# Tuning a nanobody against a Streptomyces YbaB/EbfC protein

The starting design is a nanobody that sets its three binding loops, CDR1, CDR2 and CDR3, against a YbaB/EbfC DNA-binding family protein from Streptomyces. All structures here are computer models, and all binding outcomes are predictions drawn from them.

Target sequence: MTTPYDDEIDDLLRDYQDQRARLGDLQRSINEVAVTVTASRQVVRVTVGPQGQLLSVEFPTGAYRRLTPAELAEVLMTTFGQARDEAIAEVASMVAGGLPEGLDAEELLRGKADLTGILPEDPRMPATVRSYVETGRPARAEDSHDE

Starting nanobody: QVQLQESGGGLVAAGGSLRLSCAASGNIYSLLVRGWYRQAPGKERELVASIRGTGRTNYADSVKGRFTISRDNAKNTVYLAMASLKPEDTAVYYCAAARQIYTVNGQPLEGGFEYWGQGTQVTVSS

Co-folded model of the target and the binder:
């Protein structure tokens, strides 16, 4: 025979596990982002990761030999900027699908928003569970993970 | 691994409409681009449309204004709505997907797509 408290505890644990799995899937998706942009006439190819970091530079053909070092540097920097902007936009799209309303994913990625306000150190209890704890149910308090 | 399955192909009269579907299954969480290619007899395979995680779309000039690519994330399915069909649209249509984005001049490279469906025939009668 189960009690109403047993069902509520099971539901809370399931919700927490579902939320944890969703965040893990998002993190893996972000970590796997890679954007490769090839410049006109295949002069240079640049790959950029999820933090806008340069992962690789390749020269797919001999076309780079027709450029001076200054010209090649300019094409490289332009191509890198394009790849970086696209990588940030893709990550922002992923994060926006998981953000609470009112947060801007691009601001978060550029360090303008504080993620600690979204993900508190302790998971919040639903109001029904908190009410039970406050009215003298110590067993439900021990199921809360204040970390 | 990702598996892609096309459906919705068939025979249709010129001026008609069809909607192709491409359902994805398996490890789909990091597919950043989905697209449709087609290959007519005796011709090279060509990009028809693509859609990115950002929602950005790209279309071949030959289909702009007539075809629309869209995505339903809940069903892990990408659609190609084809309207005002012409006999020149007759081809095998393949869906494709990639976990990374590779572009040249703003268009995805065919060699950048890792996963391909088996193809669905679209035939437009005159």

Numbering runs sequentially along each chain and follows no antibody scheme. In CDR3, Ile101 and Thr103 hydrogen-bond backbone to backbone with a target strand spanning Ala34 to Thr38. CDR2 meets the target helix bearing Glu86, Glu90 and Ser93, while CDR1 lies along the stretch from Asp25 to Val33. This design is the first baseline, and any candidate that improves on the baseline replaces it.

1. Problem: What happens on changing the binder's serine 30 to arginine and tyrosine 102 to glycine? Solution: The modelled interaction gets weaker. In the baseline, CDR1's Ser30 hydrogen-bonds to target Glu32, and CDR3's Tyr102 rests on target Thr36. The candidate cannot be placed reliably, so its contacts are unknown, though glycine may both sacrifice packing and loosen the loop.

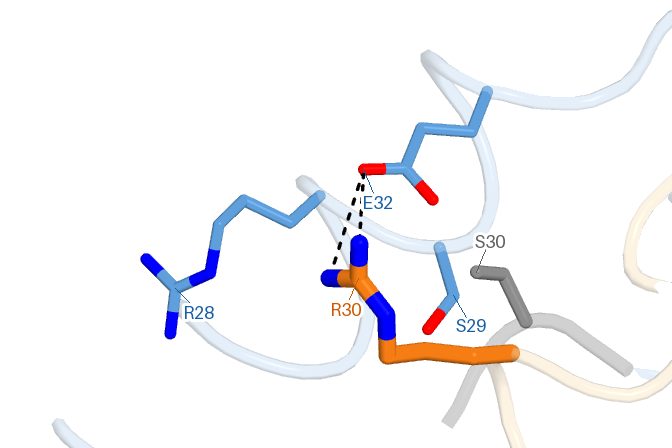
Serine 30 to arginine, with the old side chain gray, the new one orange, and target Arg28, Ser29 and Glu32 blue. Each close-up shows one of several predicted models, with close polar atoms joined by dashes; some don't hold up in repeat predictions, and the text doesn't count them.

2. Problem: How does the binder fare with leucine 32 to alanine in CDR1 and arginine 52 to histidine in CDR2? Solution: The pair is computed to be unfavorable. Leu32 normally touches target Val33, and Arg52 forms a salt bridge with target Glu86. The shorter replacements may fail to reach those partners, but no dependable structure emerges to confirm it.

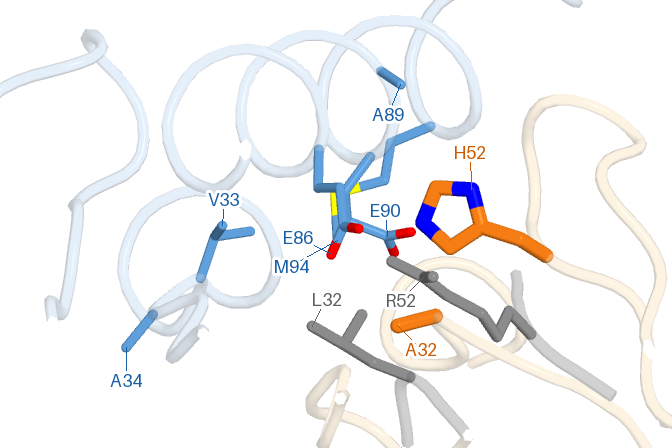
Leucine 32 to alanine and arginine 52 to histidine, beside target Val33, Ala34, Glu86, Ala89, Glu90 and Met94.

3. Problem: What about glycine 53 to threonine with threonine 103 to lysine? Solution: Together they weaken the modelled interaction. Both original residues bond through their backbones, Gly53 to target Ser93 and Thr103 to target Thr36 and Thr38. Such bonds can survive a change of side chain, and the candidate's position is uncertain, so the contacts leave the loss unexplained.

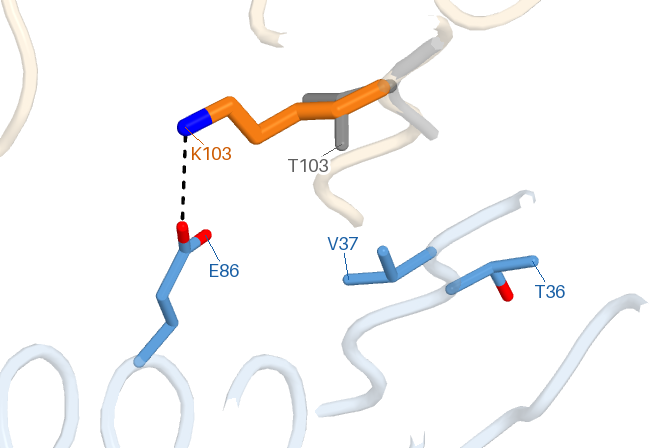
Threonine 103 to lysine, near target Thr36, Val37 and Glu86.

4. Problem: What follows from asparagine 27 to aspartate and threonine 54 to methionine? Solution: The result is a weaker modelled interaction. Asn27 in CDR1 only grazes target Arg28, while Thr54 in CDR2 sits against target Ala89 and Glu90. Methionine may be too long for that spot, although there is no trustworthy model of the new complex and either substitution could be responsible.

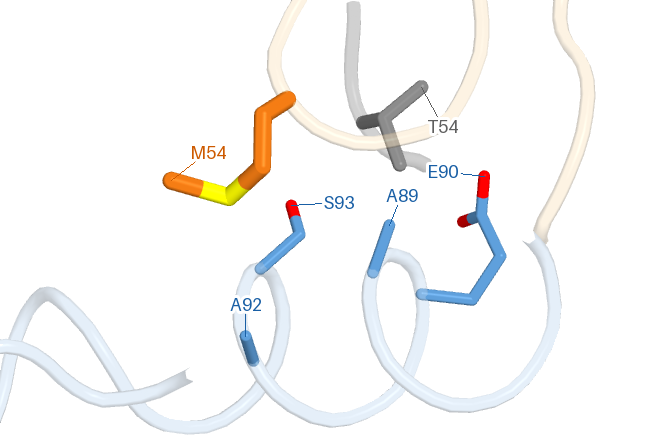
Threonine 54 to methionine, with target Ala89, Glu90, Ala92 and Ser93.

5. Problem: How do arginine 52 to threonine and tyrosine 102 to leucine affect the design? Solution: They are computed to be unfavorable, so the starting design remains the baseline. The binder gives up the charge that pairs with target Glu86 and the ring that lies on target Thr36. Either loss could matter, and the candidate settles into no clear arrangement.

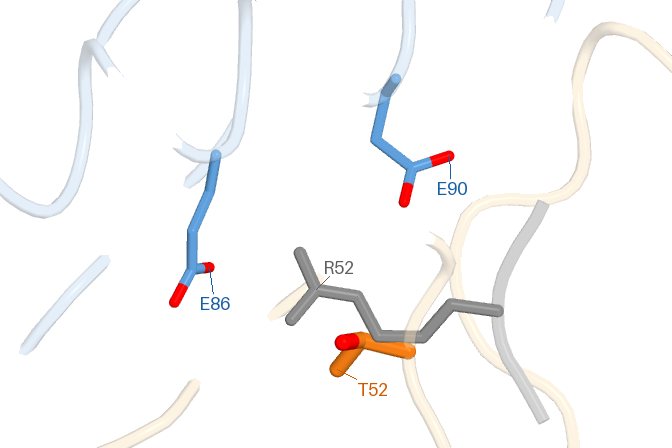
Arginine 52 to threonine, next to target Glu86 and Glu90.

6. Problem: What comes of tyrosine 29 to phenylalanine and valine 104 to glutamate? Solution: The modelled interaction gets stronger, and both substitutions enter the baseline. Tyr29 lies against target Asp25 and makes a backbone hydrogen bond to target Ser29, whereas Phe29 contacts target Gly98. Glu104 keeps valine's contact with target Thr38, and binder Ser30 loses its bond to target Glu32. Removing the ring's hydroxyl may let CDR1 settle differently, but the effects of the two substitutions cannot be separated.

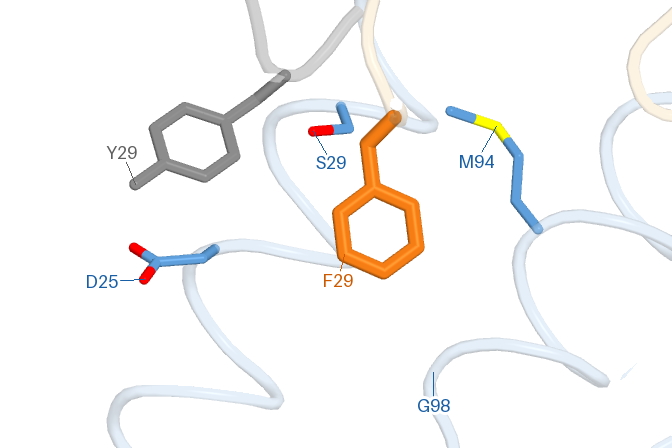
Tyrosine 29 to phenylalanine, among target Asp25, Ser29, Met94 and Gly98.

7. Problem: Where do glycine 53 to tyrosine and tyrosine 102 to aspartate lead? Solution: This pair is computed to be favorable and is carried forward. In place of glycine's backbone bond to target Ser93, Tyr53 lays a ring against Ser93 and Met94. Asp102 still touches target Thr36 and adds a salt bridge to target Arg45. The extra packing and the charge pairing are both plausible contributors.

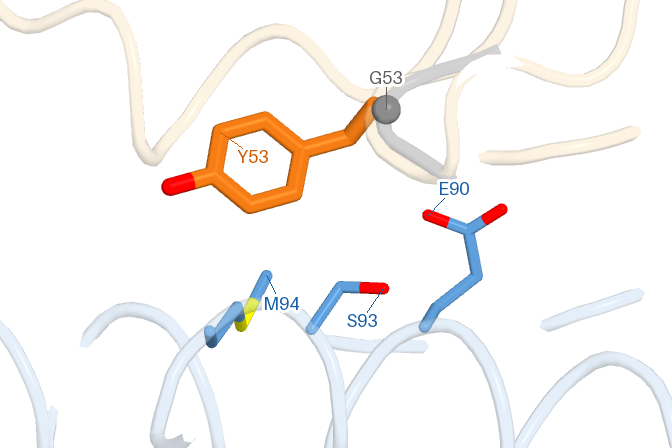
Glycine 53 to tyrosine, beside target Glu90, Ser93 and Met94.

8. Problem: What is the effect of tyrosine 53 to phenylalanine with glutamate 104 to glycine? Solution: The modelled interaction becomes much weaker. The ring that meets target Ser93 and Met94 loses its hydroxyl, and the side chain resting on target Thr38 disappears. Glycine could also slacken CDR3 beside the paired strand, but without a reliable placement the cause stays open.

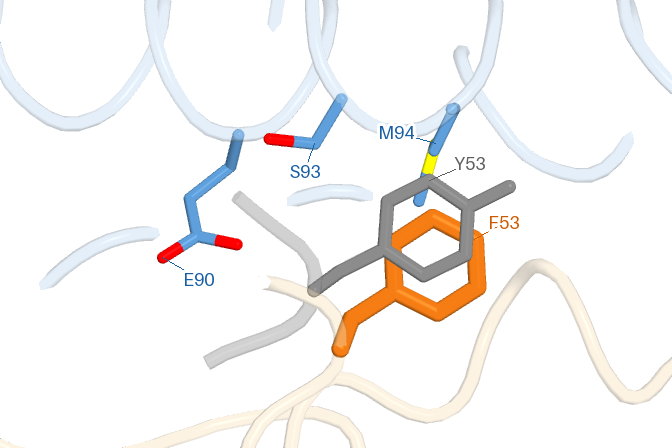
Tyrosine 53 to phenylalanine, with target Glu90, Ser93 and Met94.

9. Problem: What does threonine 54 to serine do alone? Solution: It strengthens the modelled interaction and joins the baseline. Where Thr54 simply leans on target Ala89 and Glu90, Ser54 hydrogen-bonds to Glu90 through both backbone and side chain. Neighboring binder Tyr53 gains a backbone bond to Glu90 too. Shedding a methyl group while keeping the hydroxyl seems to let CDR2 fit around this glutamate.

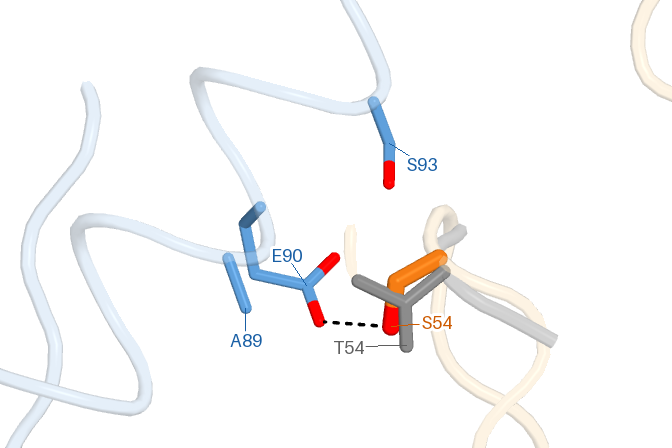
Threonine 54 to serine, near target Ala89, Glu90 and Ser93.

10. Problem: How does the design respond to serine 30 to aspartate and tyrosine 53 to glycine? Solution: The modelled interaction is essentially unchanged, and the baseline stays. Asp30 retains serine's contact with target Ser29 but brings a negative charge near target Glu32. Gly53 loses the ring's packing, yet keeps the backbone bond to target Glu90 and adds one to Ser93. Binder Ser54 picks up target Ala89, while Arg52 comes away from target Glu90. These gains and losses may cancel.

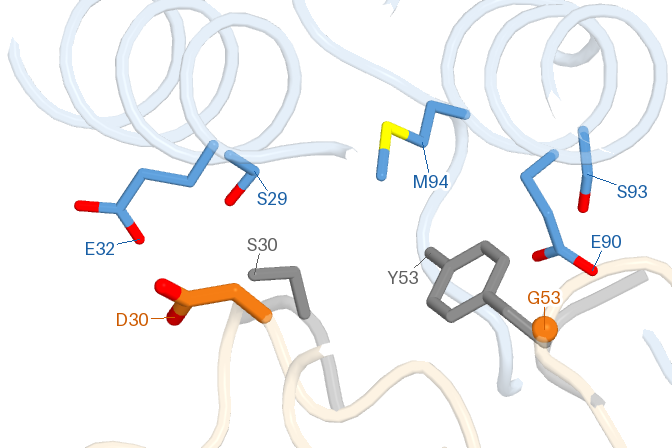
Tyrosine 53 to glycine and serine 30 to aspartate, with target Ser29, Glu32, Glu90, Ser93 and Met94.

11. Problem: What happens with arginine 52 to threonine by itself? Solution: It is computed to be strongly unfavorable. Arg52 pairs with target Glu86 and lies against Glu90, and without it the binder finds no convincing position. In this baseline, the long, positive side chain appears to anchor CDR2 to the acidic helix.

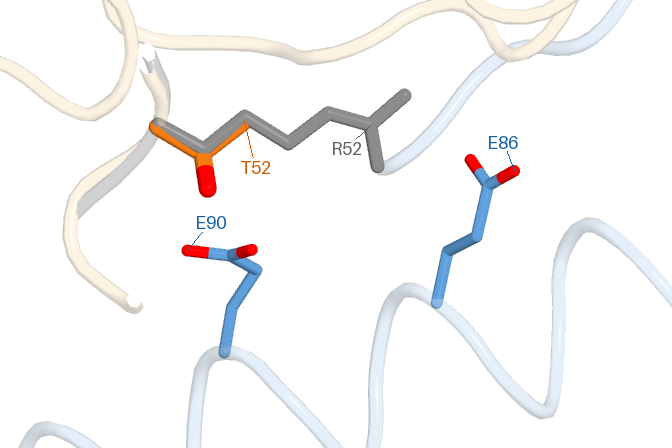
Arginine 52 to threonine, with the candidate overlaid on the baseline's pose near target Glu86 and Glu90.

12. Problem: What about phenylalanine 29 to tryptophan and threonine 103 to valine? Solution: A far weaker modelled interaction results. In the current baseline, Phe29 touches target Asp25, and Thr103 pairs its backbone with target Thr36 and Thr38. Tryptophan might be too bulky, but the new geometry is unresolved and a role for valine cannot be excluded.

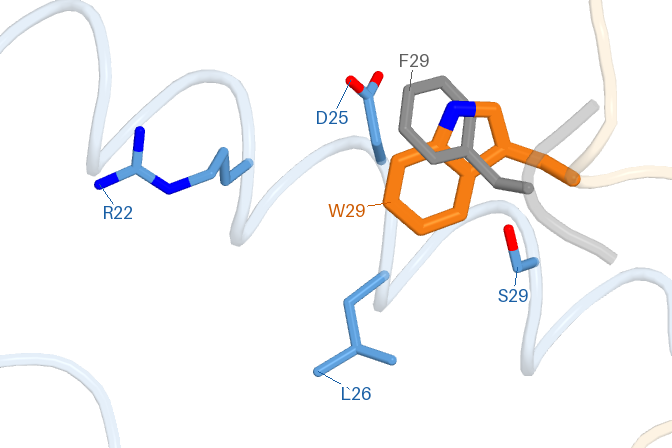
Phenylalanine 29 to tryptophan, with the candidate overlaid on the baseline's pose near target Arg22, Asp25, Leu26 and Ser29.

13. Problem: What comes of combining arginine 52 to threonine, asparagine 58 to tyrosine, aspartate 102 to tyrosine and threonine 103 to leucine? Solution: The modelled interaction gets stronger, and all four pass into the baseline. Thr52 trades the salt bridge with target Glu86 for a hydrogen bond to Glu90. Tyr102 gives up target Arg45 but stays on Thr36. Leu103 preserves the backbone pairing and adds hydrophobic contact with target Val37, while position 58 in CDR2 has no consistent contact before or after. Elsewhere, binder Phe29, Ser54 and Ile101 gain packing against target Arg22, Glu90 and Glu86, respectively. Since Thr52 alone is costly, its companions presumably compensate for it or change what that position needs.

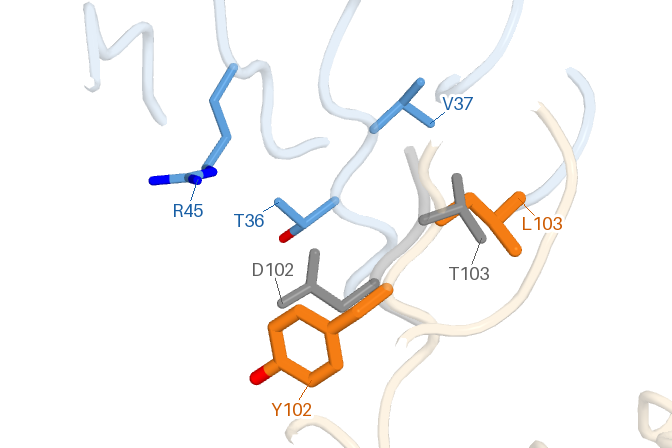
Threonine 103 to leucine and aspartate 102 to tyrosine, beside target Thr36, Val37 and Arg45.

14. Problem: What if two of those are reversed, threonine 52 to arginine and leucine 103 to threonine? Solution: The reversal is computed to be highly unfavorable. Arg52 forms salt bridges with target Glu86 and Glu90, and binder Ser30 gains contact with target Glu32. However, Thr103 keeps only its backbone bonds and loses target Val37, while binder Asn27 lets go of target Asp25 and Ser29. The added salt bridges apparently cannot offset losses in the other loops.

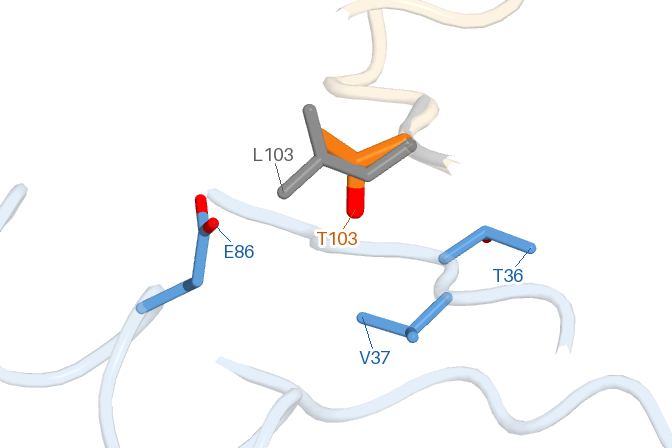
Leucine 103 to threonine, with target Thr36, Val37 and Glu86.

15. Problem: How do serine 54 to leucine and tyrosine 102 to threonine fare? Solution: The modelled interaction weakens sharply. Leu54, lacking a hydroxyl, loses serine's bonds to target Glu90 and instead meets Asp85 and Glu86. Thr102 leaves target Thr36 and merely brushes Thr38. Binder Asn27 and Phe29 also lose hold of target Asp25 and Arg22, respectively, suggesting that the whole nanobody shifts.

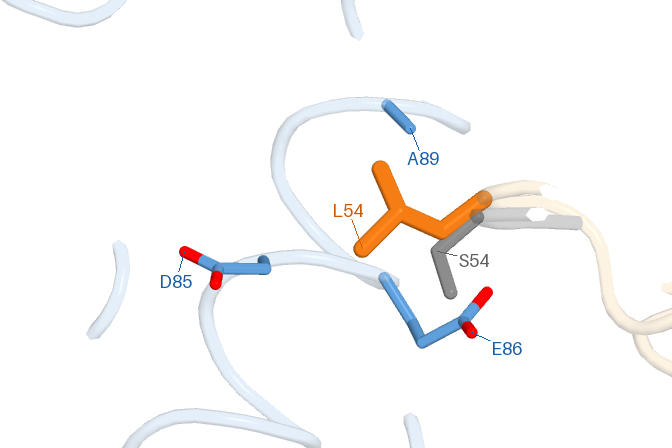
Serine 54 to leucine, with the baseline binder overlaid on the new pose near target Asp85, Glu86 and Ala89.

16. Problem: What follows from tyrosine 53 to arginine and asparagine 105 to aspartate? Solution: This pair is computed to be very unfavorable. Arg53 keeps the backbone bond to target Glu90 and the contact with Met94, but loses Ser93. In CDR3, Asp105 turns a glancing touch on target Thr38 and Ser40 into a hydrogen bond and packing with Ser40. Binder Asn27 meanwhile loses its bonds to target Asp25 and Ser29, which may outweigh that local gain.

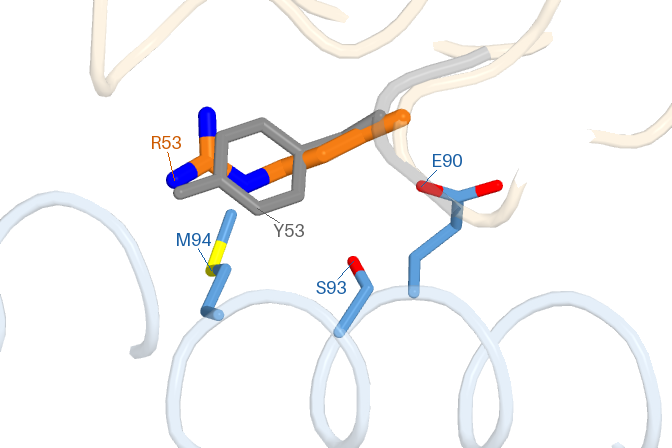
Tyrosine 53 to arginine, beside target Glu90, Ser93 and Met94.

The best design overall is candidate 13, with a confidently modelled interface and a predicted interaction far stronger than at the start. It carries Phe29, Thr52, Tyr53, Ser54, Tyr58, Leu103 and Glu104, and position 102 is back to its original tyrosine.

Final nanobody: QVQLQESGGGLVAAGGSLRLSCAASGNIFSLLVRGWYRQAPGKERELVASITYSGRTYYADSVKGRFTISRDNAKNTVYLAMASLKPEDTAVYYCAAARQIYLENGQPLEGGFEYWGQGTQVTVSS

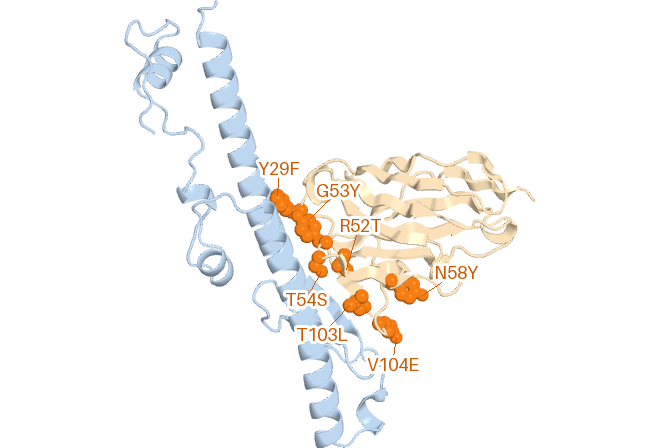
The final complex, with the target pale blue, the binder pale orange and the side chains that differ from the start as orange spheres.

What does this target want from a binder? Along its strand, the predictions favor backbone pairing backed by hydrophobic side chains: binder Ile101 on target Val35, and Leu103 on target Val37. Binder Gln100, Tyr102 and Glu104 cover target Ala34, Thr36 and Thr38, and aspartate is also accommodated at 102.

At the acidic helix, they favor small hydroxyl-bearing residues around target Glu90, most clearly binder Ser54. Thr52 is favored only alongside its companion substitutions, in a design where binder Arg56 pairs with target Glu86; without them, arginine is preferred at 52. Tyr53 covers target Ser93 and Met94, though a candidate with glycine there does about as well. In CDR1, the favored design has a polar Asn27 bonding to target Asp25 and Ser29, an aromatic Phe29 among target Arg22, Asp25, Leu26 and Gly98, and a hydrophobic Leu32 on target Val33.

The predictions lean against glycine at binder positions 102 or 104, large hydrophobic residues at 54, tryptophan at 29, and changes that pull Asn27 off the target. Each of these cautions comes from paired substitutions, so none convicts a single residue.